The target was a peptidase from Chryseobacterium, possibly a single domain of it.

Target sequence: MTKINITAKIEKNGESFLFYINIFNISEETLKFNLSNNTGGLARETIHLYDKNKNRLNKGVSYMTPINNVTSLTSIETGESTQVILKANLEEIENDLFLEFKGANFNVKKDKTYYFQIEYLDTKSDMIPFNID

Starting nanobody, numbered sequentially along the chain: QVQLQESGGGLVQAGGSLRLSCAASGRTAYIYEVAWFRQTPGKEREFVAAIILKDDSTLYADSVKGRLTISRGNAKNTVSLQMNVLKPDDTAVYYCAANLYGESEDNIYWGQGTQVTVSS

A model of the two together, with the target as the first chain:
């Protein structure tokens, strides 16, 4: 039984990208989640990126330490939602370009379209297109 | 694609200090994170400290917090672990490790290790 619905919206702010993720509790019980990305754990575990042909990009994972997600739990009551904002920046390294979240990075190219998707608790958002300029 | 070499290990009395160094060669521009792990015989490698090279943010195991400090070294492509107020329980082989942009968590590069022995 699906307990949540996830939507996303992407905003470009200069060389930064903001990913607004809304998680809706569509179940009949209060749900509690660790939605913090303070250690990069949320991005590491949930983000998928796809090229224009919807092939999944390899995800670079940034932490060698065990993820410790005990910062706080978010309660979402029946019929309510919450928002998480993930930020990514472009990082040039020699001839490569990376879209870097805290906890995850992806090799990308300028002037290409990609799709963003969040998967959490076996629930996937739609694939949301965005451009790297 | 990177090679890592530790140095600075040795024998020291309890309460003493050592400074370990990790020198990287190869595709060093792509190094995202450097960490120190330690291992005693018969146990799995234990996380000690990590530094994210982009912003110098650090993370420490609770057992070493306040005594060990990870930082960039003064030499290019080096990371240091300053070890103070050493205890016999700190005796271990210390390994540096690195991961690179664009590579999965299964592709971690390890050094050969350096022995630290703390006598009482």
């Amino acid at each position: 039984m699906t307990k949540i619905n996830i939507t996303a919206k992407i905003e470009k702010n200069g060389e930064s990208f903001l990913f607004y993720i809304n998680i809706f509790n569509i179940s009949e019980e209060t749900l509690k989640f660790n939605l913090s990305n303070n250690t990069g754990g949320l991005a590491r575990e949930t983000i998928h990126l796809y090229d224009k042909n919807k092939n999944r990009l390899n995800k670079g994972v940034s932490y060698m330490t065990p993820i410790n997600n005990v910062t706080s739990l978010t309660s979402i009551e029946t019929g309510e939602s919450t928002q998480v904002i993930l930020k990514a920046n472009l990082e040039e390294i020699e001839n490569d370009l990376f879209l870097e979240f805290k906890g995850a990075n992806f090799n990308v190219k300028k002037d290409k379209t990609y799709y963003f998707q969040i998967e959490y608790l076996d629930t996937k958002s739609d694939m949301i297109p965005f451009n790297i300029d | 694609q990177v090679q890592l070499q530790e140095s600075g290990g040795g024998l020291v009395q309890a309460g003493g200090s050592l400074r370990l160094s990790c020198a990287a060669s190869g595709r060093t521009a792509y190094i995202y994170e450097v960490a120190w792990f330690r291992q005693t015989p018969g146990k799995e490698r234990e996380f000690v400290a990590a530094i994210i090279l982009k912003d110098d943010s650090t993370l420490y195991a609770d057992s070493v917090k306040g005594r060990l400090t990870i930082s960039r070294g003064n030499a290019k492509n080096t990371v240091s672990l300053q070890m103070n107020v050493l205890k016999p329980d700190d005796t271990a082989v210390y390994y540096c490790a690195a991961n690179l942009y664009g590579e999965s968590e299964d592709n971690i590069y390890w050094g050969q290790g350096t022995q630290v022995t703390v006598s009482s």

Binding was never measured, and every structure and outcome described here came from computational prediction.

The first variant changed asparagine 99 to arginine in the binder's CDR3, and the modelled interaction became stronger. Asn99 had hydrogen-bonded to the backbone of the target's Val61 and Ser62, whereas Arg99 bonded to that of Val61 and Tyr63, still resting against Met64. The binder's Tyr32 also shifted from Ser62 toward Gly60 and Val61. A long, positively charged side chain probably suited the exposed backbone of this target loop. The variant became the parent sequence.

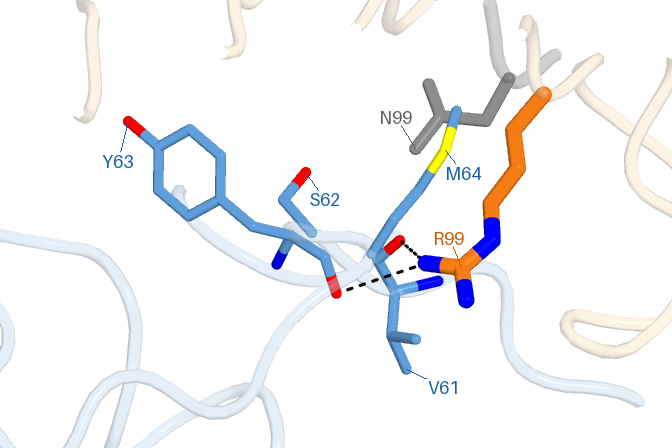
Asparagine 99 (old side chain, gray) to arginine (new, orange), beside target residues Val61 to Met64 (blue). Each close-up shows one of several predicted models, with close polar atoms joined by dashes; the text counts only contacts that most of the models share.

Swapping glutamate 33 to glutamine in CDR1 made the binder less likely to bind, by the model. Both side chains lay against the target's Tyr63 and Met64 and bonded to the Met64 backbone, so their own contacts did not explain the decline. Nearby, the binder's Ala50 and Ile52 lost contact with the same loop. The swap was dropped.

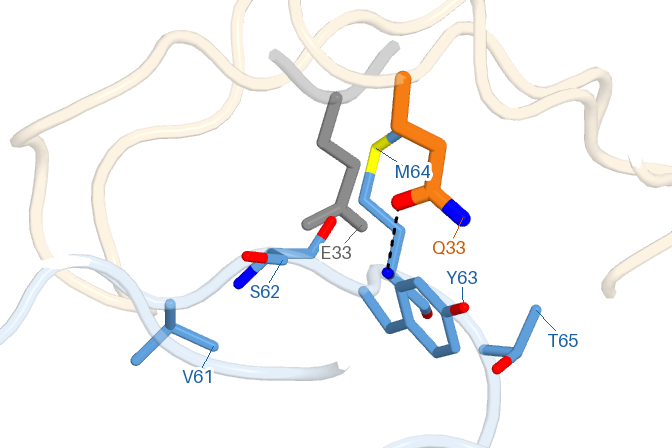
Glutamate 33 to glutamine, with target residues Val61 to Thr65.

Serine 57 to arginine in CDR2, combined with tyrosine 101 to leucine in CDR3, greatly weakened the modelled interaction. Tyr101 had covered the target's Ile93, Phe98, Glu100 and Asn105 and hydrogen-bonded to Glu100; the smaller leucine reached only Phe98 and Asn105. Ser57 had grazed the target's Tyr63 and Lys102, while arginine merely brushed Thr39. Lost aromatic surface or a positive charge near Lys102 could have been responsible, and neither swap was kept.

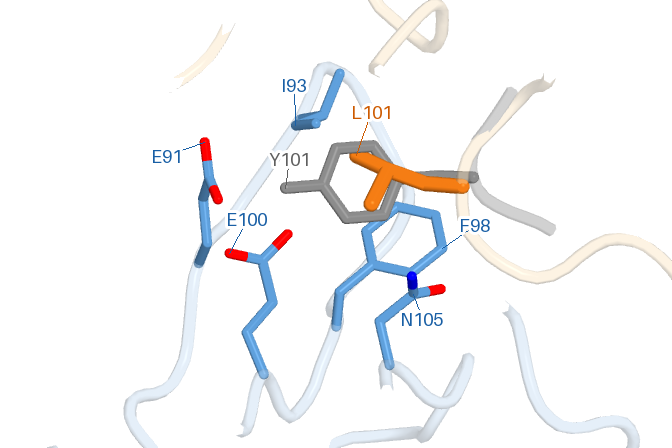
Tyrosine 101 to leucine, with the target's Glu91, Ile93, Phe98, Glu100 and Asn105.

With alanine 29 to aspartate in CDR1 and glycine 102 to leucine in CDR3, the binder was far less likely to bind, by the model, and could not be placed reliably. In the parent sequence, Ala29 sat at the edge of the target's Ile93 and Glu94, and Gly102 just reached Phe98. Aspartate may have been repelled by Glu94, or leucine may have lacked room. Both were discarded.

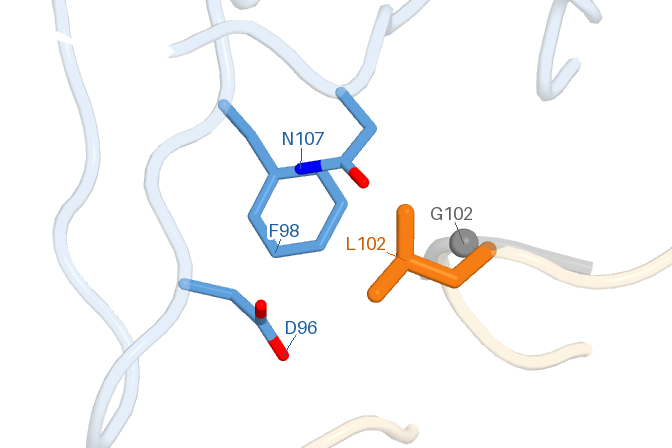
Glycine 102 to leucine, laid onto the parent's pose near the target's Asp96, Phe98 and Asn107.

The next variant paired serine 57 to glutamate with tyrosine 101 to tryptophan, and the modelled interaction strengthened. Where serine had made only glancing contact, Glu57 formed a salt bridge with the target's Lys102 and both packed against and hydrogen-bonded to Tyr63. Trp101 gave up the hydrogen bond to Glu100 but covered the same patch on the target's strands and extended to Glu91. Charge pairing and a broader ring were both plausible contributors, and the pair entered the parent sequence.

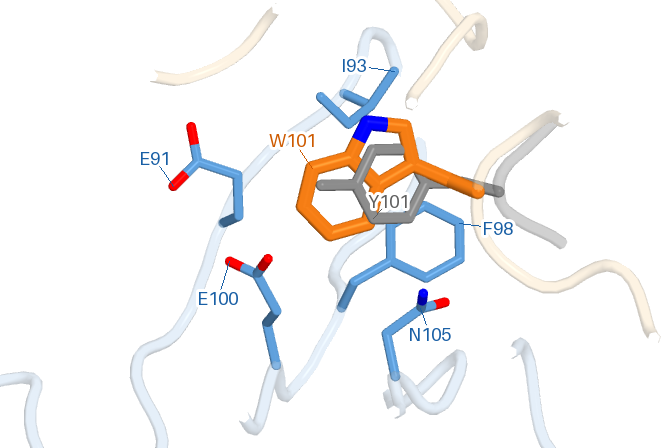
Tyrosine 101 to tryptophan, against the target's Glu91, Ile93, Phe98, Glu100 and Asn105.

Changing tyrosine 30 to asparagine in CDR1 left the binder much less likely to bind, by the model. Tyr30 had lain across the target's Ile93, Glu94, Asp96 and Phe98 and hydrogen-bonded to Asp96. With asparagine, no dependable binding arrangement emerged, suggesting that a short amide could not replace the ring as an anchor. Tyrosine stayed.

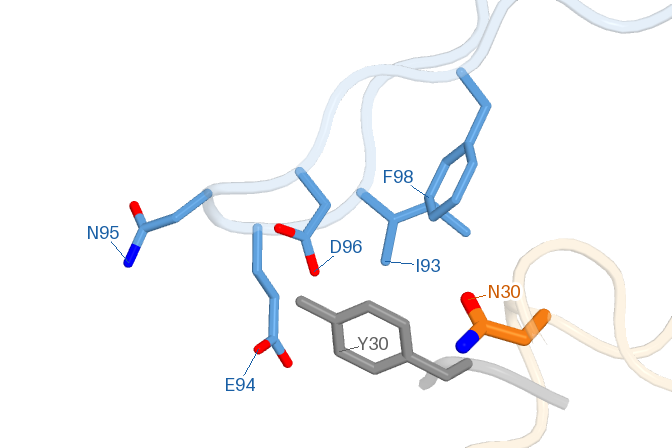
Tyrosine 30 to asparagine, near target residues Ile93 to Asp96 and Phe98.

Arginine 99 to lysine left the modelled interaction essentially unchanged. Lysine still lay against the target's Val61 and Met64 but lacked arginine's hydrogen bond to the Tyr63 backbone, while the binder's Glu105 picked up a salt bridge with the target's Arg44. Length and charge may have mattered more here than that particular bond. The parent sequence kept arginine.

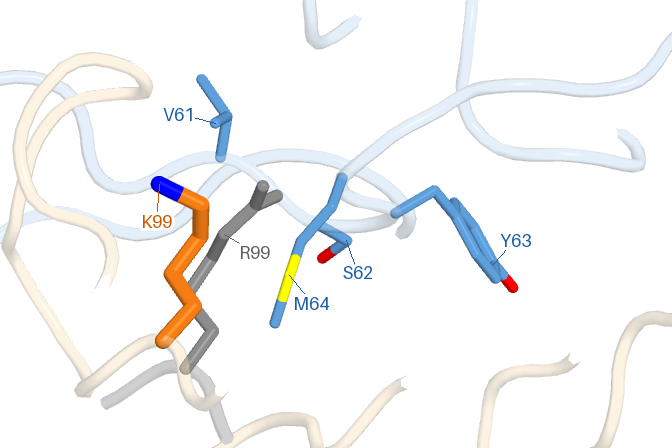
Arginine 99 to lysine, beside target residues Val61 to Met64.

When leucine 59 to arginine in CDR2 accompanied arginine 99 to lysine, the binder was about as likely to bind as before, by the model. Position 59 traded packing on the target's Tyr63 and Ile67 for a hydrogen bond to Thr65. Lys99 touched only Met64, and the binder's Glu57 lost its bond to Tyr63. Position 59 thus appeared able to accept a polar residue, but neither swap was adopted.

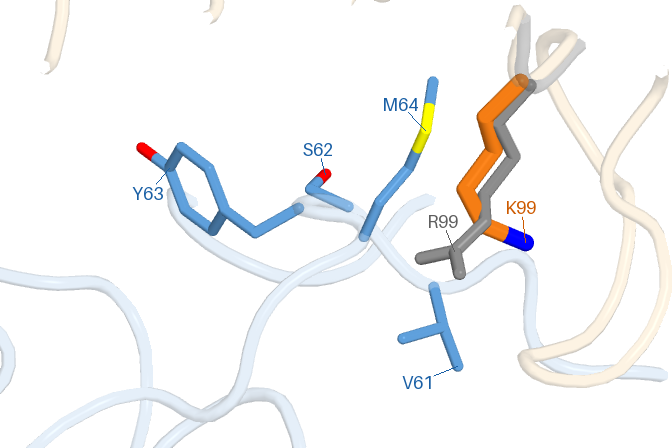
The arginine 99 to lysine swap of this pair, with target residues Val61 to Met64.

A weaker modelled interaction followed tryptophan 101 to tyrosine together with glutamate 103 to arginine, both in CDR3. Tyrosine recovered the hydrogen bond to the target's Glu100 but no longer reached Glu91. Glu103 had made a backbone-to-backbone hydrogen bond with the target's Val61, whereas arginine only skimmed Lys59, Gly60 and Val61, perhaps disfavored by the lysine's like charge. Either loss could have counted, and the parent sequence stood.

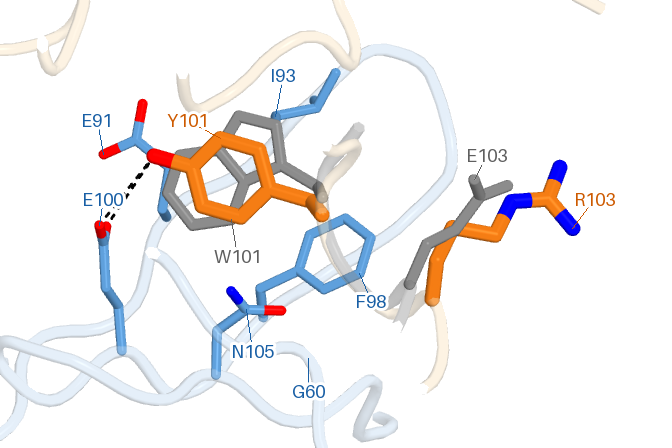
Tryptophan 101 to tyrosine and glutamate 103 to arginine, with target residues including Gly60, Glu91, Phe98 and Glu100.

Tyrosine 30 to lysine, made alongside tryptophan 101 to tyrosine, weakened the modelled interaction sharply. Lys30 formed a salt bridge with the target's Asp96 and still touched Ile93, but no longer packed on Glu94 or Phe98. Tyr101 again fell short of Glu91. The new charge pair apparently could not offset the reduced aromatic coverage, and the variant was set aside.

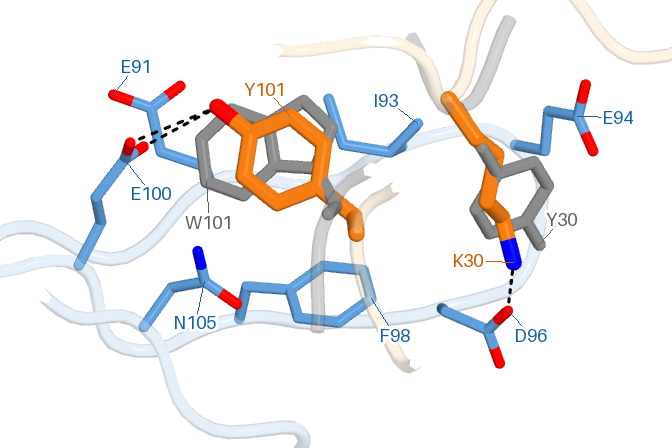
Tyrosine 30 to lysine and tryptophan 101 to tyrosine, with target residues including Ile93, Asp96, Phe98 and Glu100.

Combining glutamate 33 to glutamine with glutamate 105 to alanine in CDR3 made the binder more likely to bind, by the model. Gln33 kept the packing on the target's Tyr63 and Met64 and the bond to the Met64 backbone, but lost one to the Tyr63 backbone. Ala105 touched Val61 as glutamate had, and the binder's Tyr32 gained contact with Tyr63. These small shifts did not readily explain the gain. Because glutamine alone had been unfavorable in an earlier parent, the benefit may have come from removing a charge beside the nonpolar Val61, or from the combination. Both swaps were carried forward.

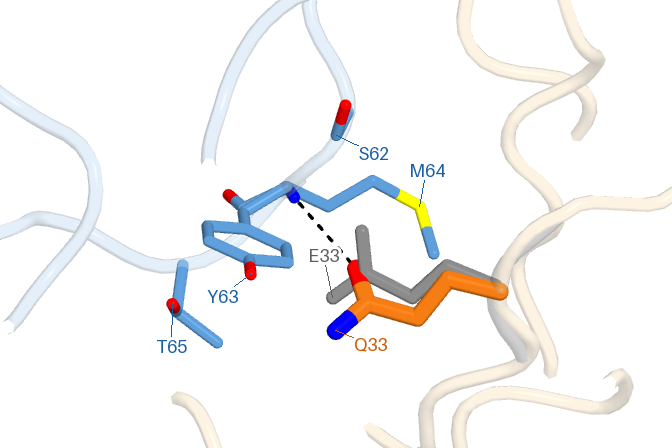
Glutamate 33 to glutamine, with target residues Ser62 to Thr65.

On its own, tryptophan 101 to tyrosine made the modelled interaction much weaker. Tyrosine again bonded to the target's Glu100 and missed Glu91, while the binder's Tyr32, Arg99 and Ile108 each lost a contact along the loop from Val61 to Met64. This isolated swap suggested that the larger indole ring was worth more than the hydroxyl's hydrogen bond. Tryptophan was retained.

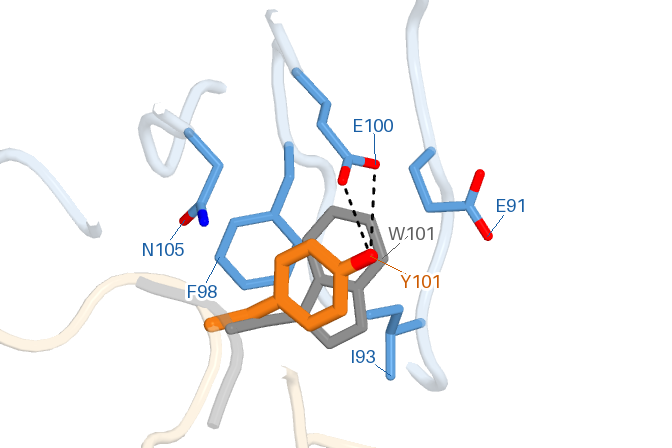
Tryptophan 101 to tyrosine, against the target's Glu91, Ile93, Phe98, Glu100 and Asn105.

The model rated the binder far less likely to bind after tyrosine 30 to histidine. Histidine preserved the hydrogen bond to the target's Asp96 and touched Ile93, Glu94 and Phe98, but lost the packing on Asp96 and the bond to the Ile93 backbone. Its smaller ring probably could not span the site as tyrosine did, and the parent sequence was unchanged.

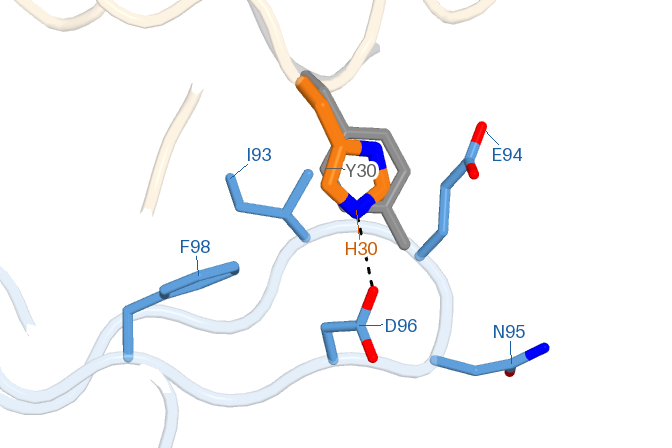
Tyrosine 30 to histidine, near target residues Ile93 to Asp96 and Phe98.

Isoleucine 52 to valine in CDR2, with tryptophan 101 to phenylalanine, produced a far weaker modelled interaction. The shorter valine scarcely reached the target's Tyr63, on which isoleucine had rested. Phenylalanine touched the same target residues as tryptophan, including Glu91, though presumably over less area. The two effects could not be separated, and neither swap was kept.

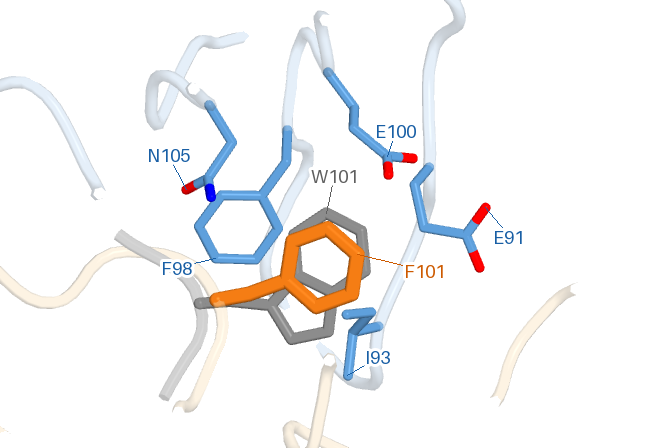
Tryptophan 101 to phenylalanine, against the target's Glu91, Ile93, Phe98, Glu100 and Asn105.

Another variant changed glutamate 57 to aspartate and leucine 59 to tyrosine, and was much less likely to bind, by the model. Glu57 only grazed the target's Lys102 in this parent, and aspartate made no lasting contact. Tyr59 packed on Thr65, which leucine had only brushed, but the binder's Tyr32 and Gln33 both lost contact with Tyr63. The bulkier ring or the shorter acid may have unsettled the fit against this loop. The pair was rejected.

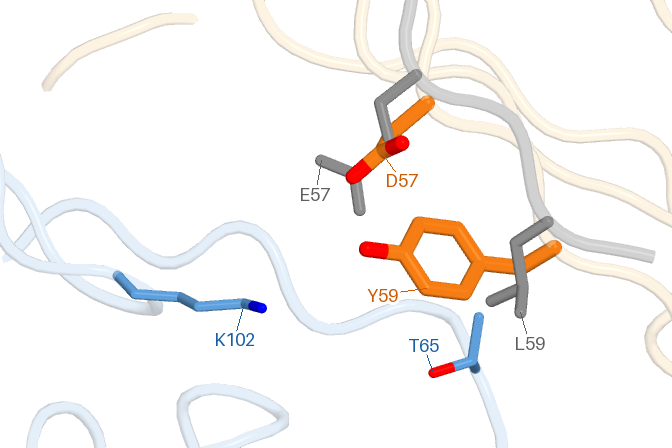
Glutamate 57 to aspartate and leucine 59 to tyrosine, with the target's Thr65 and Lys102.

The modelled interaction weakened greatly with tyrosine 30 to phenylalanine, which removed only a hydroxyl group. The ring still covered the target's Ile93, Glu94, Asp96 and Phe98, but the hydrogen bonds to Asp96 and the Ile93 backbone disappeared. Together with the other swaps here, this implied that the site needed both a full-sized ring and its polar tip. Tyr30 remained.

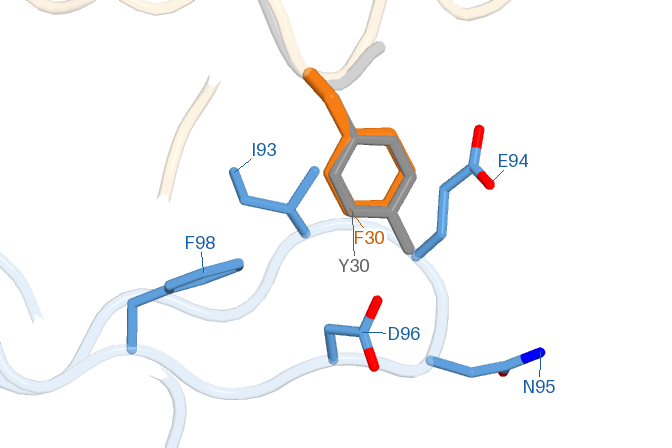
Tyrosine 30 to phenylalanine, near target residues Ile93 to Asp96 and Phe98.

Arginine 99 to lysine, paired with asparagine 107 to aspartate in CDR3, made no appreciable difference to the modelled interaction. Lysine lost the hydrogen bonds to the backbone of the target's Val61 and Tyr63 but packed on Val61 and Met64. Neither residue at binder position 107 engaged the target consistently, which probably explained the tolerance there. The parent sequence was left as it was.

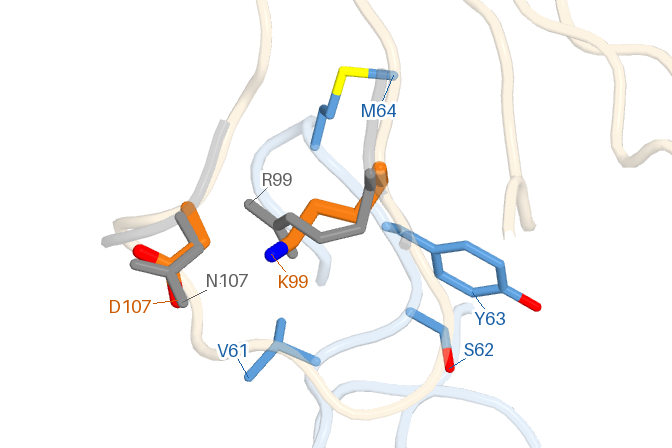
Arginine 99 to lysine and asparagine 107 to aspartate, with target residues Val61 to Met64.

Swapping tyrosine 32 to threonine in CDR1 and glycine 102 to alanine made the binder far less likely to bind, by the model. Tyr32 had linked the target's loop and strand, packing on Ser62, Tyr63 and Glu100 and hydrogen-bonding to Glu100; threonine held none of these. Ala102 kept the backbone hydrogen bond to the target's Asn105 and added contact with its Phe98 and Asn107. Losing the tyrosine seemed the likelier cause, although a need for glycine's flexibility could not be excluded. Neither swap was retained.

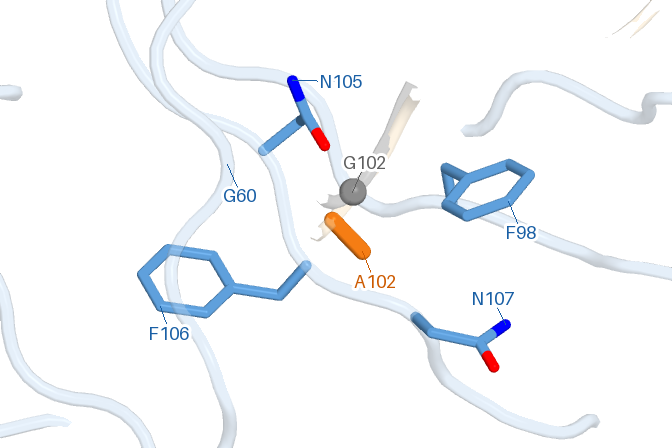
Glycine 102 to alanine, with target residues including Gly60, Phe98, Asn105 and Asn107.

The best design overall carried glutamate 33 to glutamine, serine 57 to glutamate, asparagine 99 to arginine, tyrosine 101 to tryptophan and glutamate 105 to alanine. By the model, it was far more likely to bind than the starting nanobody, and its interface was predicted with confidence.

Its sequence: QVQLQESGGGLVQAGGSLRLSCAASGRTAYIYQVAWFRQTPGKEREFVAAIILKDDETLYADSVKGRLTISRGNAKNTVSLQMNVLKPDDTAVYYCAARLWGESADNIYWGQGTQVTVSS

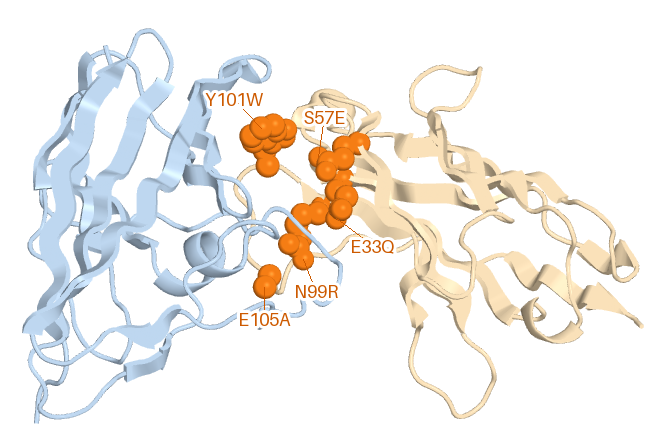
The final complex, with the target pale blue, the binder pale orange and side chains differing from the start as orange spheres.

Taken together, the predictions favored large aromatic side chains over the target's Ile93 and Phe98: tyrosine at binder position 30, with its hydroxyl available to Asp96, and tryptophan at 101. The binder's Lys54 paired with the neighboring Glu91 and Glu100, though it was never varied. Along the target loop from Val61 to Met64, the model favored a long, positively charged residue at binder position 99, either arginine or lysine. Tyr32, Ile52, Glu57 and Gly102 in the binder appeared worth keeping, and Gln33 with Ala105 was favored as a pair, but this evidence came from combined swaps. The predictions argued most clearly against smaller rings or nonaromatic residues at 30 and 101, even when these offered a salt bridge or hydrogen bond, and more tentatively against added bulk at 102.